Nanobody mutants against a Kangiellaceae DUF2288 protein

The target is a DUF2288 domain-containing protein from Kangiellaceae.

Target sequence: MNKDKDSQQNDLEQKTDSFTQLTPREELVAKLNGETAIVAWKEIERFFAKGNLLLIDQDVDLINCAADLSLDNAEEIKPLIDSEKIQRMPMEFVKENCKPETEFWTVVVAPYILSQLKK

Starting nanobody, numbered sequentially rather than by an antibody scheme: EVQVVESGGGLVQPGGSLRLSCAASGFSSTSIIEWMGWYRQAPGNQHERVAIIGLLDRTEYPDSVKGRFTISRDNAKNTGYLQMNSLKSEDTAVYYCAAGDSFSHEDGYWGQGTQVTVSS

In silico complex, binder last:
Amino acid sequence: MNKDKDSQQNDLEQKTDSFTQLTPREELVAKLNGETAIVAWKEIERFFAKGNLLLIDQDVDLINCAADLSLDNAEEIKPLIDSEKIQRMPMEFVKENCKPETEFWTVVVAPYILSQLKK
Amino acid sequence: EVQVVESGGGLVQPGGSLRLSCAASGFSSTSIIEWMGWYRQAPGNQHERVAIIGLLDRTEYPDSVKGRFTISRDNAKNTGYLQMNSLKSEDTAVYYCAAGDSFSHEDGYWGQGTQVTVSS
């Protein structure tokens, strides 16, 4: 189990004993990845009406975004909100892109549903 | 323009309850209101934050009101609420709502306040 009993402790870093255990963030990412689903617009439209549906830009890593939001990581999330890469689903986007069968990658970070248009 | 308007203040007996509302308007329909907060000021005193609710609806309260006050919000209506229970005479103050779409709570938009008076 512990391969690294004598591992050097650096001034700025600590290493755990040699385990292949996931870090808390890695565990969260794995959980969020397993909870990510492809859903049709008709199934998430109700969350748009409630103001809880977020549109995630196509060039954003959805799972890392969800993890950072869950961890309240303002340093990572604020630039995305400020650049509108995370925003409440815009009505114009819905009008231009959403038919009932239009597919989205989704993941829940309560109270929000994060959605990203499936290419 | 962004506006924040409080309502629900009034006169209540000690031990009673009030529910304040905070209606925010003028934010873009795509903006995420990052936080809403309630503040109070009694005559001769400094402003005191009594509740704040953040992006994931995480809440914080000072010890003076913890367990008696509850902040909540409704994202569809851009409206926040402060449920005040077990009110005491020392809760008498003008209560202000603030809300912001940035992580800095100092950059929020503020209402004009609503009077809460706790008196027998």

All structures and binding effects described here are computed predictions, and none has been measured.

The first mutant, L56P in the binder's CDR2, ranks far worse than the starting design, which remains the incumbent. L56 lies against target L69, V109 and Y112, a hydrophobic patch well suited to leucine. The mutant cannot be placed reliably on the target, so its contacts are unknown. Proline has less reach and restricts the backbone, which this version of the interface may be unable to accommodate.

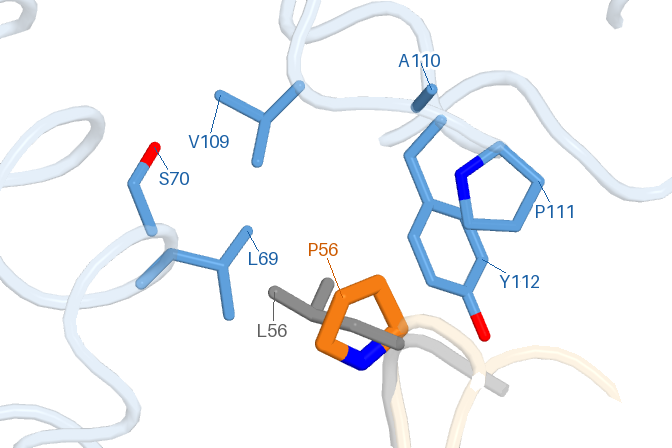
L56P laid onto the earlier pose, with the old side chain gray, the new one orange, and target residues including L69, V109 and Y112 blue. Here and below, any dashes link polar atoms that lie close in one sampled model; the text follows the consensus of the predictions, so the two can differ.

I32V, in CDR1, is predicted to weaken binding sharply. The binder's I32 nestles among target L54, I81, I86 and Q87, whereas the valine mutant has no dependable pose. Valine keeps the branched shape but is a carbon shorter, suggesting that this largely nonpolar site needs to be filled.

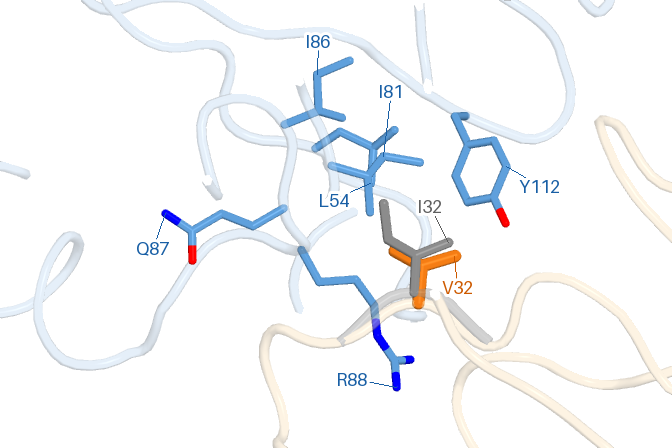
I32V superimposed on the earlier pose, beside target L54, I81, I86 and Q87.

The CDR1 mutation T30Y also ranks far worse. T30 touches target Q87 and P90, and its backbone hydrogen-bonds to the backbone of target R88. No trustworthy complex emerges with tyrosine, whose ring may be too bulky to let the main chains approach so closely.

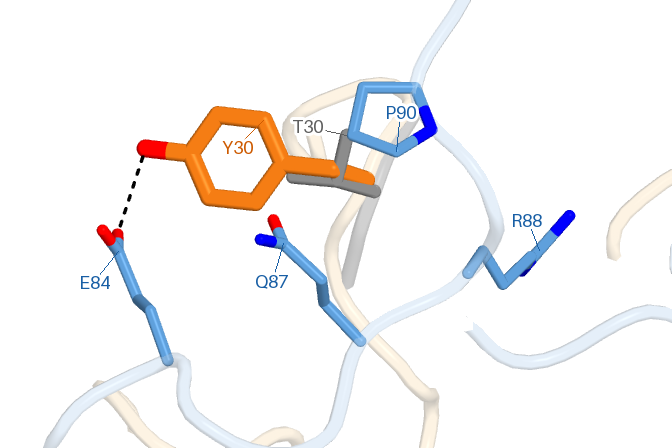
T30Y with target E84, Q87, R88 and P90.

Back in CDR2, L56F is expected to reduce affinity greatly. Phenylalanine preserves the hydrophobic character that leucine presents to target L69, V109 and Y112, yet the model finds no convincing placement. In the starting design, at least, shape appears to matter here as well as hydrophobicity.

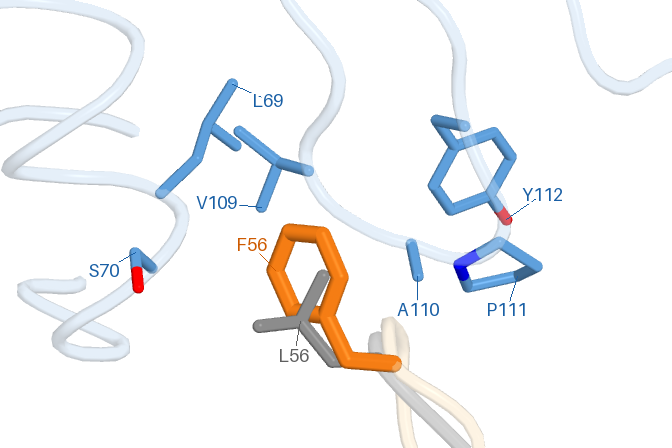
L56F near target L69, S70, V109 and Y112.

The next mutant combines S28Y in CDR1 with F103P in CDR3 and ranks far below the incumbent. S28 has no consistent target partner, while F103 rests on target A74 and K78. The mutant's binding mode is unresolved. Loss of the aromatic contact is a plausible cause, but the effects of the two mutations cannot be separated.

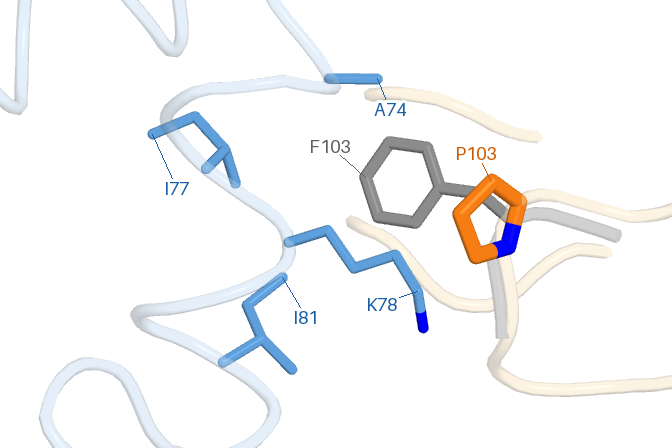
F103P laid onto the earlier pose, with target A74, I77, K78 and I81.

With I32L, predicted binding is much weaker. Leucine has the same volume as the isoleucine seated against target L54, I81, I86 and Q87, but it branches farther from the backbone and yields no reliable complex. Together with the valine result, this suggests that the site is selective for both size and branching.

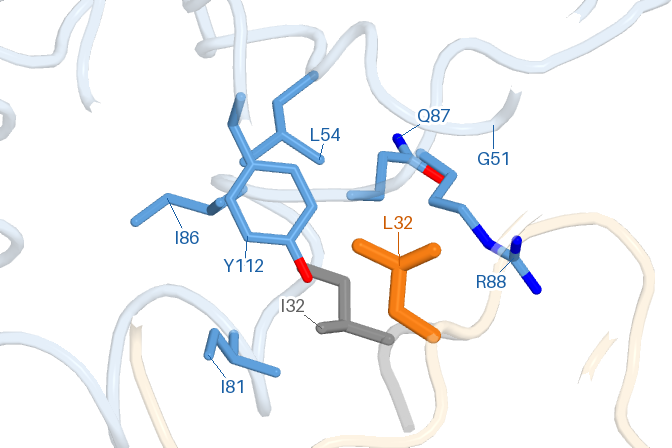
I32L overlaid on the earlier pose, among target L54, I81, I86, Q87 and Y112.

Pairing L56F with the CDR3 mutation S102I ranks far worse than the incumbent. S102 makes no lasting contact, and the double mutant has no credible pose to show what replaces leucine's packing on target L69, V109 and Y112. L56F alone behaves similarly, so S102I offers no evident rescue.

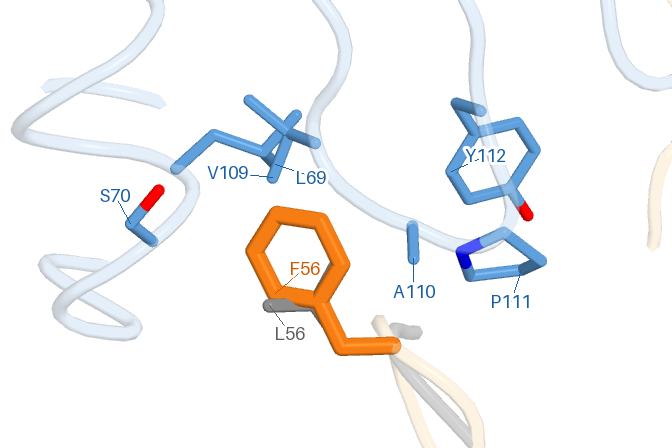
L56F from the double mutant, laid onto the earlier pose near target L69, V109 and Y112.

L55R, in CDR2, is predicted to weaken binding severely. L55 packs against target L69 and Y112 and makes a backbone hydrogen bond to that tyrosine. The arginine mutant cannot be positioned with confidence. A long, charged side chain is probably a poor match for this nonpolar surface.

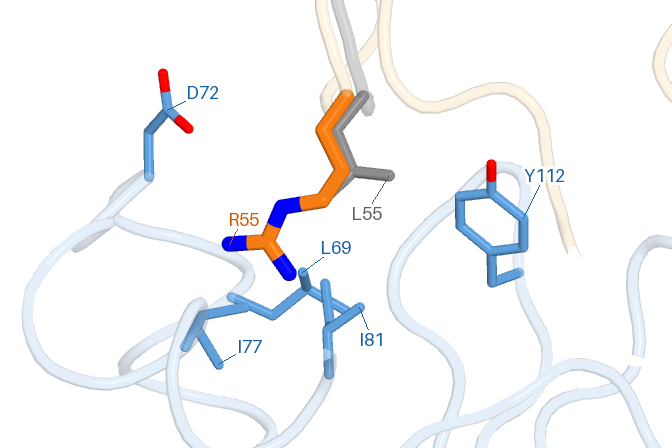
L55R placed on the earlier pose, with target L69, D72, I77, I81 and Y112.

L55V likewise ranks far worse, leaving the starting design as the incumbent. Valine is nonpolar, but it too gives no settled complex. It may fall short of target L69 and Y112, or its branching next to the backbone may disturb the loop.

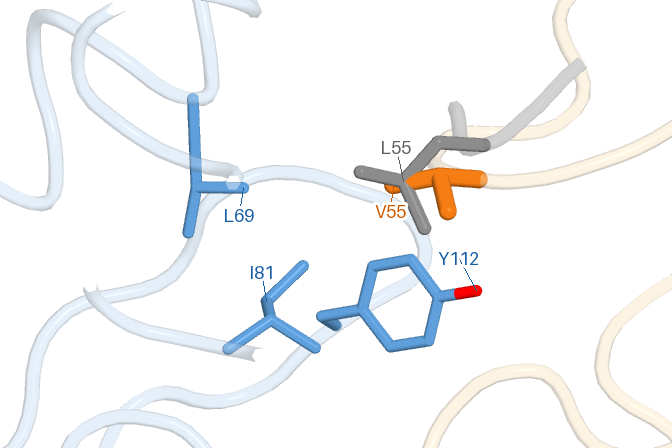
L55V beside target L69, I81 and Y112.

G54R, also in CDR2, is expected to enhance affinity, and this mutant becomes the incumbent. Neither the glycine nor the arginine contacts the target consistently at this stage. Elsewhere, binder L55 loses its backbone hydrogen bond to target Y112, and binder F103 no longer touches target K78. These contacts do not explain the gain.

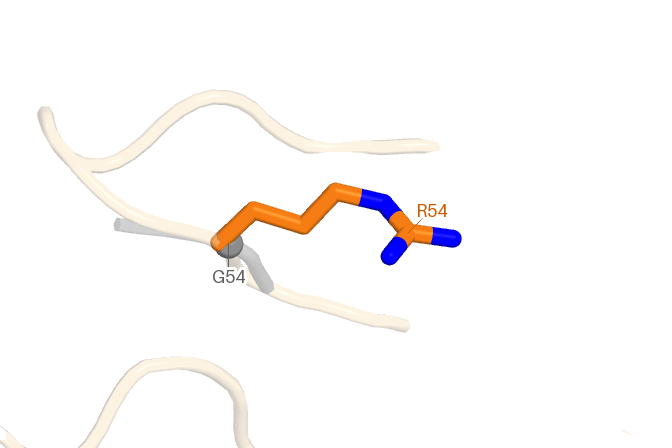
G54R, with no target residue near enough to be drawn.

On the G54R background, L56P ranks far worse and is dropped. The incumbent's L56 contacts target V109 and Y112, and with proline the binder's placement is again uncertain. G54R alone evidently does not make proline acceptable here.

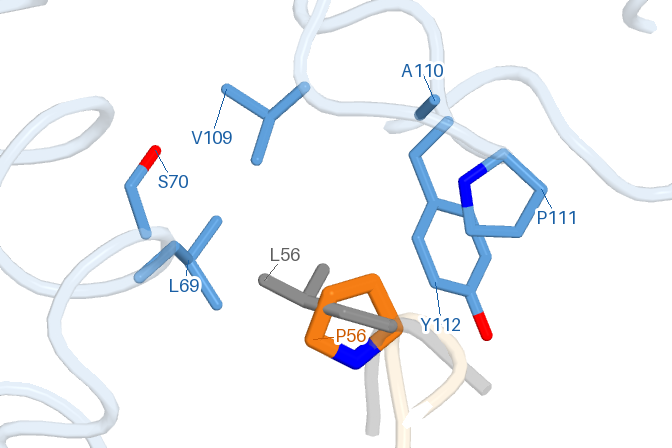
L56P laid onto the earlier design's pose, near target L69, V109, A110 and Y112.

I32V together with the CDR2 mutation R58S is expected to reduce affinity by a wide margin. Valine trims the side chain facing target L54, I81, I86 and Q87. Serine replaces an arginine that forms a salt bridge with target D72 and a hydrogen bond to the backbone of target S70. No dependable pose results. Because I32V alone is already very costly in the starting design, the contribution of R58S is unknown.

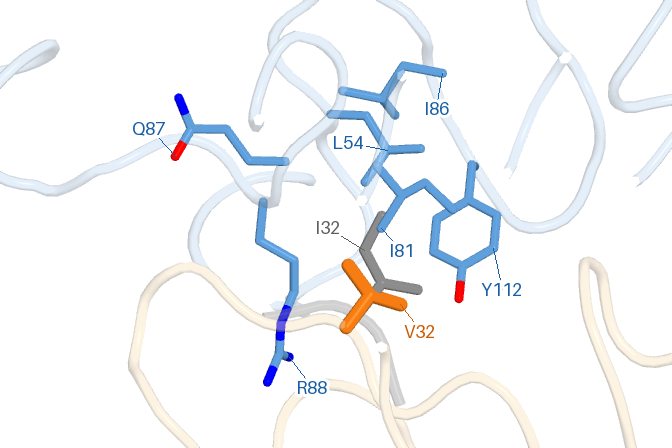
I32V from the double mutant, overlaid on the earlier pose with target L54, I81, I86 and Q87.

E34F in CDR1 together with L56P is predicted to strengthen binding greatly, and both mutations join G54R in the incumbent. The binder's E34 sits near target D82, a pairing of like charges. F34 removes that charge and lays its ring against target L69, I77 and I81. Where L56 meets target V109 and Y112, P56 meets S70, V109 and A110.

The neighboring residues adjust as well. Binder I32 trades target I81 for Y112, the backbone of binder I33 hydrogen-bonds to target Y112, and binder D57 gains a main-chain hydrogen bond with target A110. Since L56P alone ranks far worse on the same background, E34F makes the difference when proline is present. One reading is that the new hydrophobic anchor supports an arrangement in which proline fits. Without E34F alone, it is unclear whether proline adds anything itself.

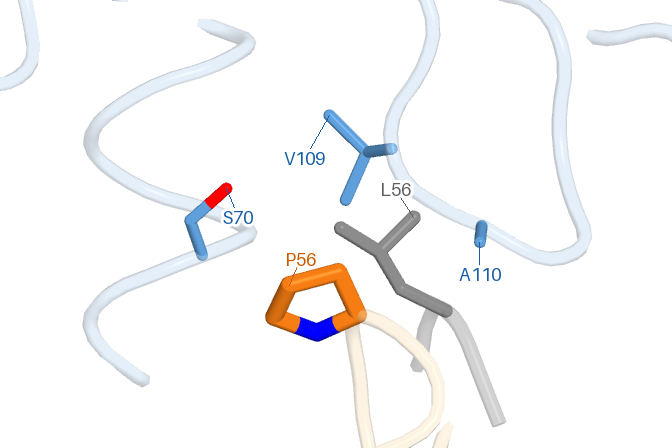
L56P with the old binder laid onto the new pose, beside target S70, V109 and A110.

M36F in CDR1 combined with P56F ranks about the same, so the incumbent stays. Neither side chain at binder position 36 has a steady target contact. F56 keeps proline's contacts with target S70 and V109, leaves A110, and reaches L69, Y112 and L114. Binder N75 gains a hydrogen bond to target Y112, but binder I32 and I33 lose their interactions with that tyrosine, and binder F34 loses target L69. The gains and losses may cancel. The contrast with the earlier L56F mutants suggests that what position 56 tolerates depends on the rest of the binder.

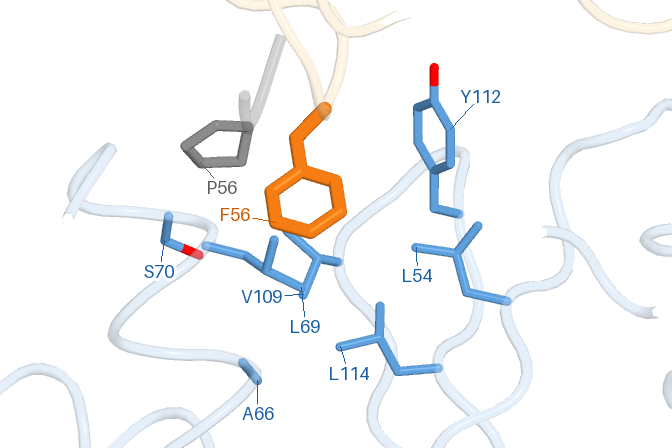
P56F among target L69, S70, V109, Y112 and L114.

M36Y ranks better and is carried into the incumbent. Like the methionine, the tyrosine makes no persistent contact with the target, so the interface offers no direct explanation. An effect on the nanobody's own packing or loop support is possible.

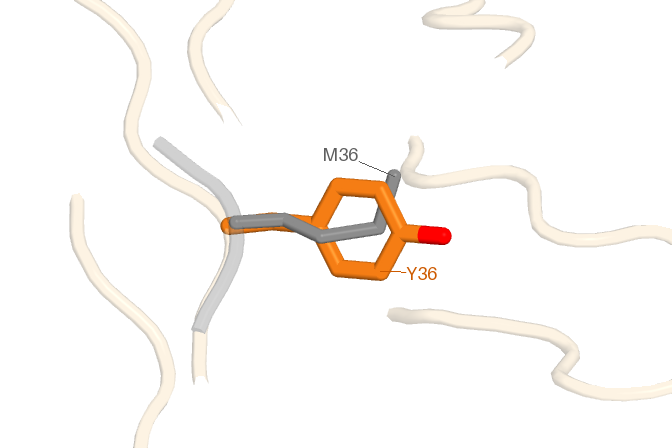
M36Y, with no target residue close enough to appear.

L55D is predicted to weaken binding greatly and is not kept. The incumbent's L55 leans on target Y112, while aspartate finds no stable partner. The losses spread to other positions: binder I32 parts from target I86, binder F34 from target I77, and binder P56 from target S70. Alongside the arginine and valine results, this suggests that a nonpolar side chain of leucine's reach helps seat the surrounding residues.

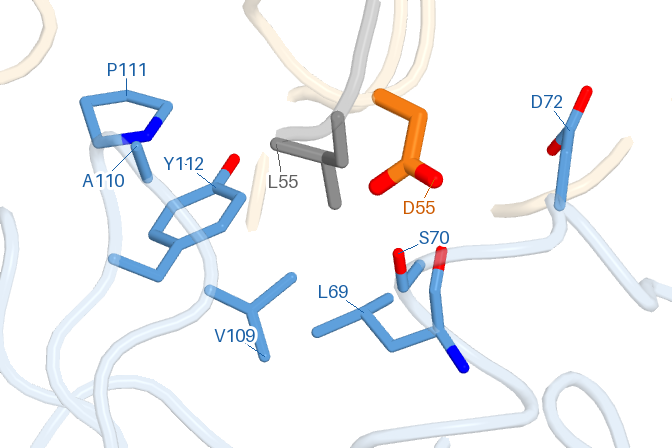
L55D near target L69, S70, D72 and Y112.

F103W, in CDR3, is expected to reduce affinity, and the incumbent is retained. F103 now lies against target L69, D72, N73, A74 and I77. Tryptophan adds a hydrogen bond to target D72 and keeps the packing except at N73. The larger ring may fit less well, and a hydrogen bond that competes with water need not make up for that.

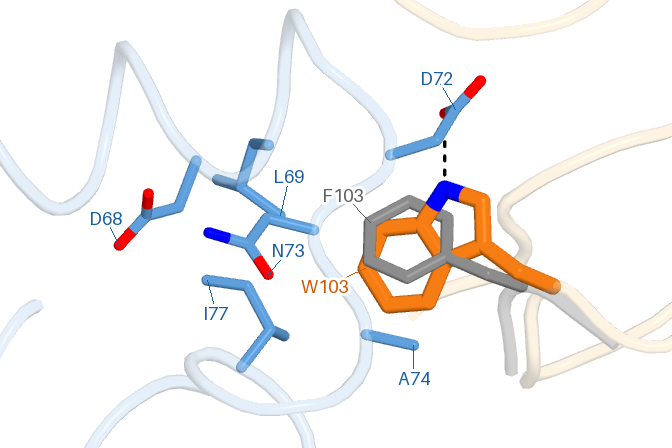
F103W with target L69, D72, N73, A74 and I77.

The best design overall carries E34F, M36Y, G54R and L56P. It ranks far better than the start, and its interface is predicted with confidence.

Final sequence: EVQVVESGGGLVQPGGSLRLSCAASGFSSTSIIFWYGWYRQAPGNQHERVAIIRLPDRTEYPDSVKGRFTISRDNAKNTGYLQMNSLKSEDTAVYYCAAGDSFSHEDGYWGQGTQVTVSS

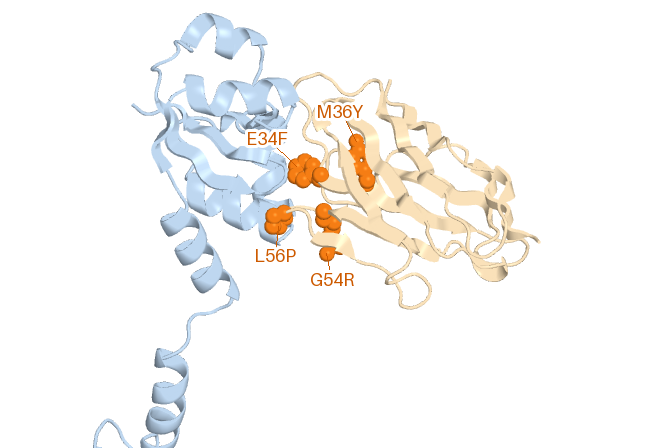
The whole final complex, with the target pale blue, the binder pale orange, and the side chains that differ from the start as orange spheres.

The predictions favor a binder that covers the target's nonpolar surface with closely fitted side chains. In CDR1, that means isoleucine at 32 against target L54, I86, Q87 and Y112, and phenylalanine rather than an acid at 34 against target L69, I77 and I81. Leucine is preferred at binder position 55 against target Y112, and phenylalanine at 103 against the target surface around A74. At binder position 56, proline and phenylalanine are tolerated only in the mutants that also carry F34. Tyrosine is favored at 36 despite making no direct contact.

Polar interactions surround this packing in the final model. Binder R54 and R58 both form salt bridges with target D72, consistent with a preference for positive charge there. The binder's backbone hydrogen-bonds to target R88 through T30 and S31, to target Y112 through I33, and to target A110 through D57. Framework residues N75, A76 and N78 add hydrogen bonds to target N52, K50 and R88, respectively, though no mutant probes them.

The predictions disfavor a bulky ring at binder position 30, even conservative replacements at 32, a negative charge at 34 beside target D82, charged or shorter side chains at 55, and enlarging 103 to tryptophan.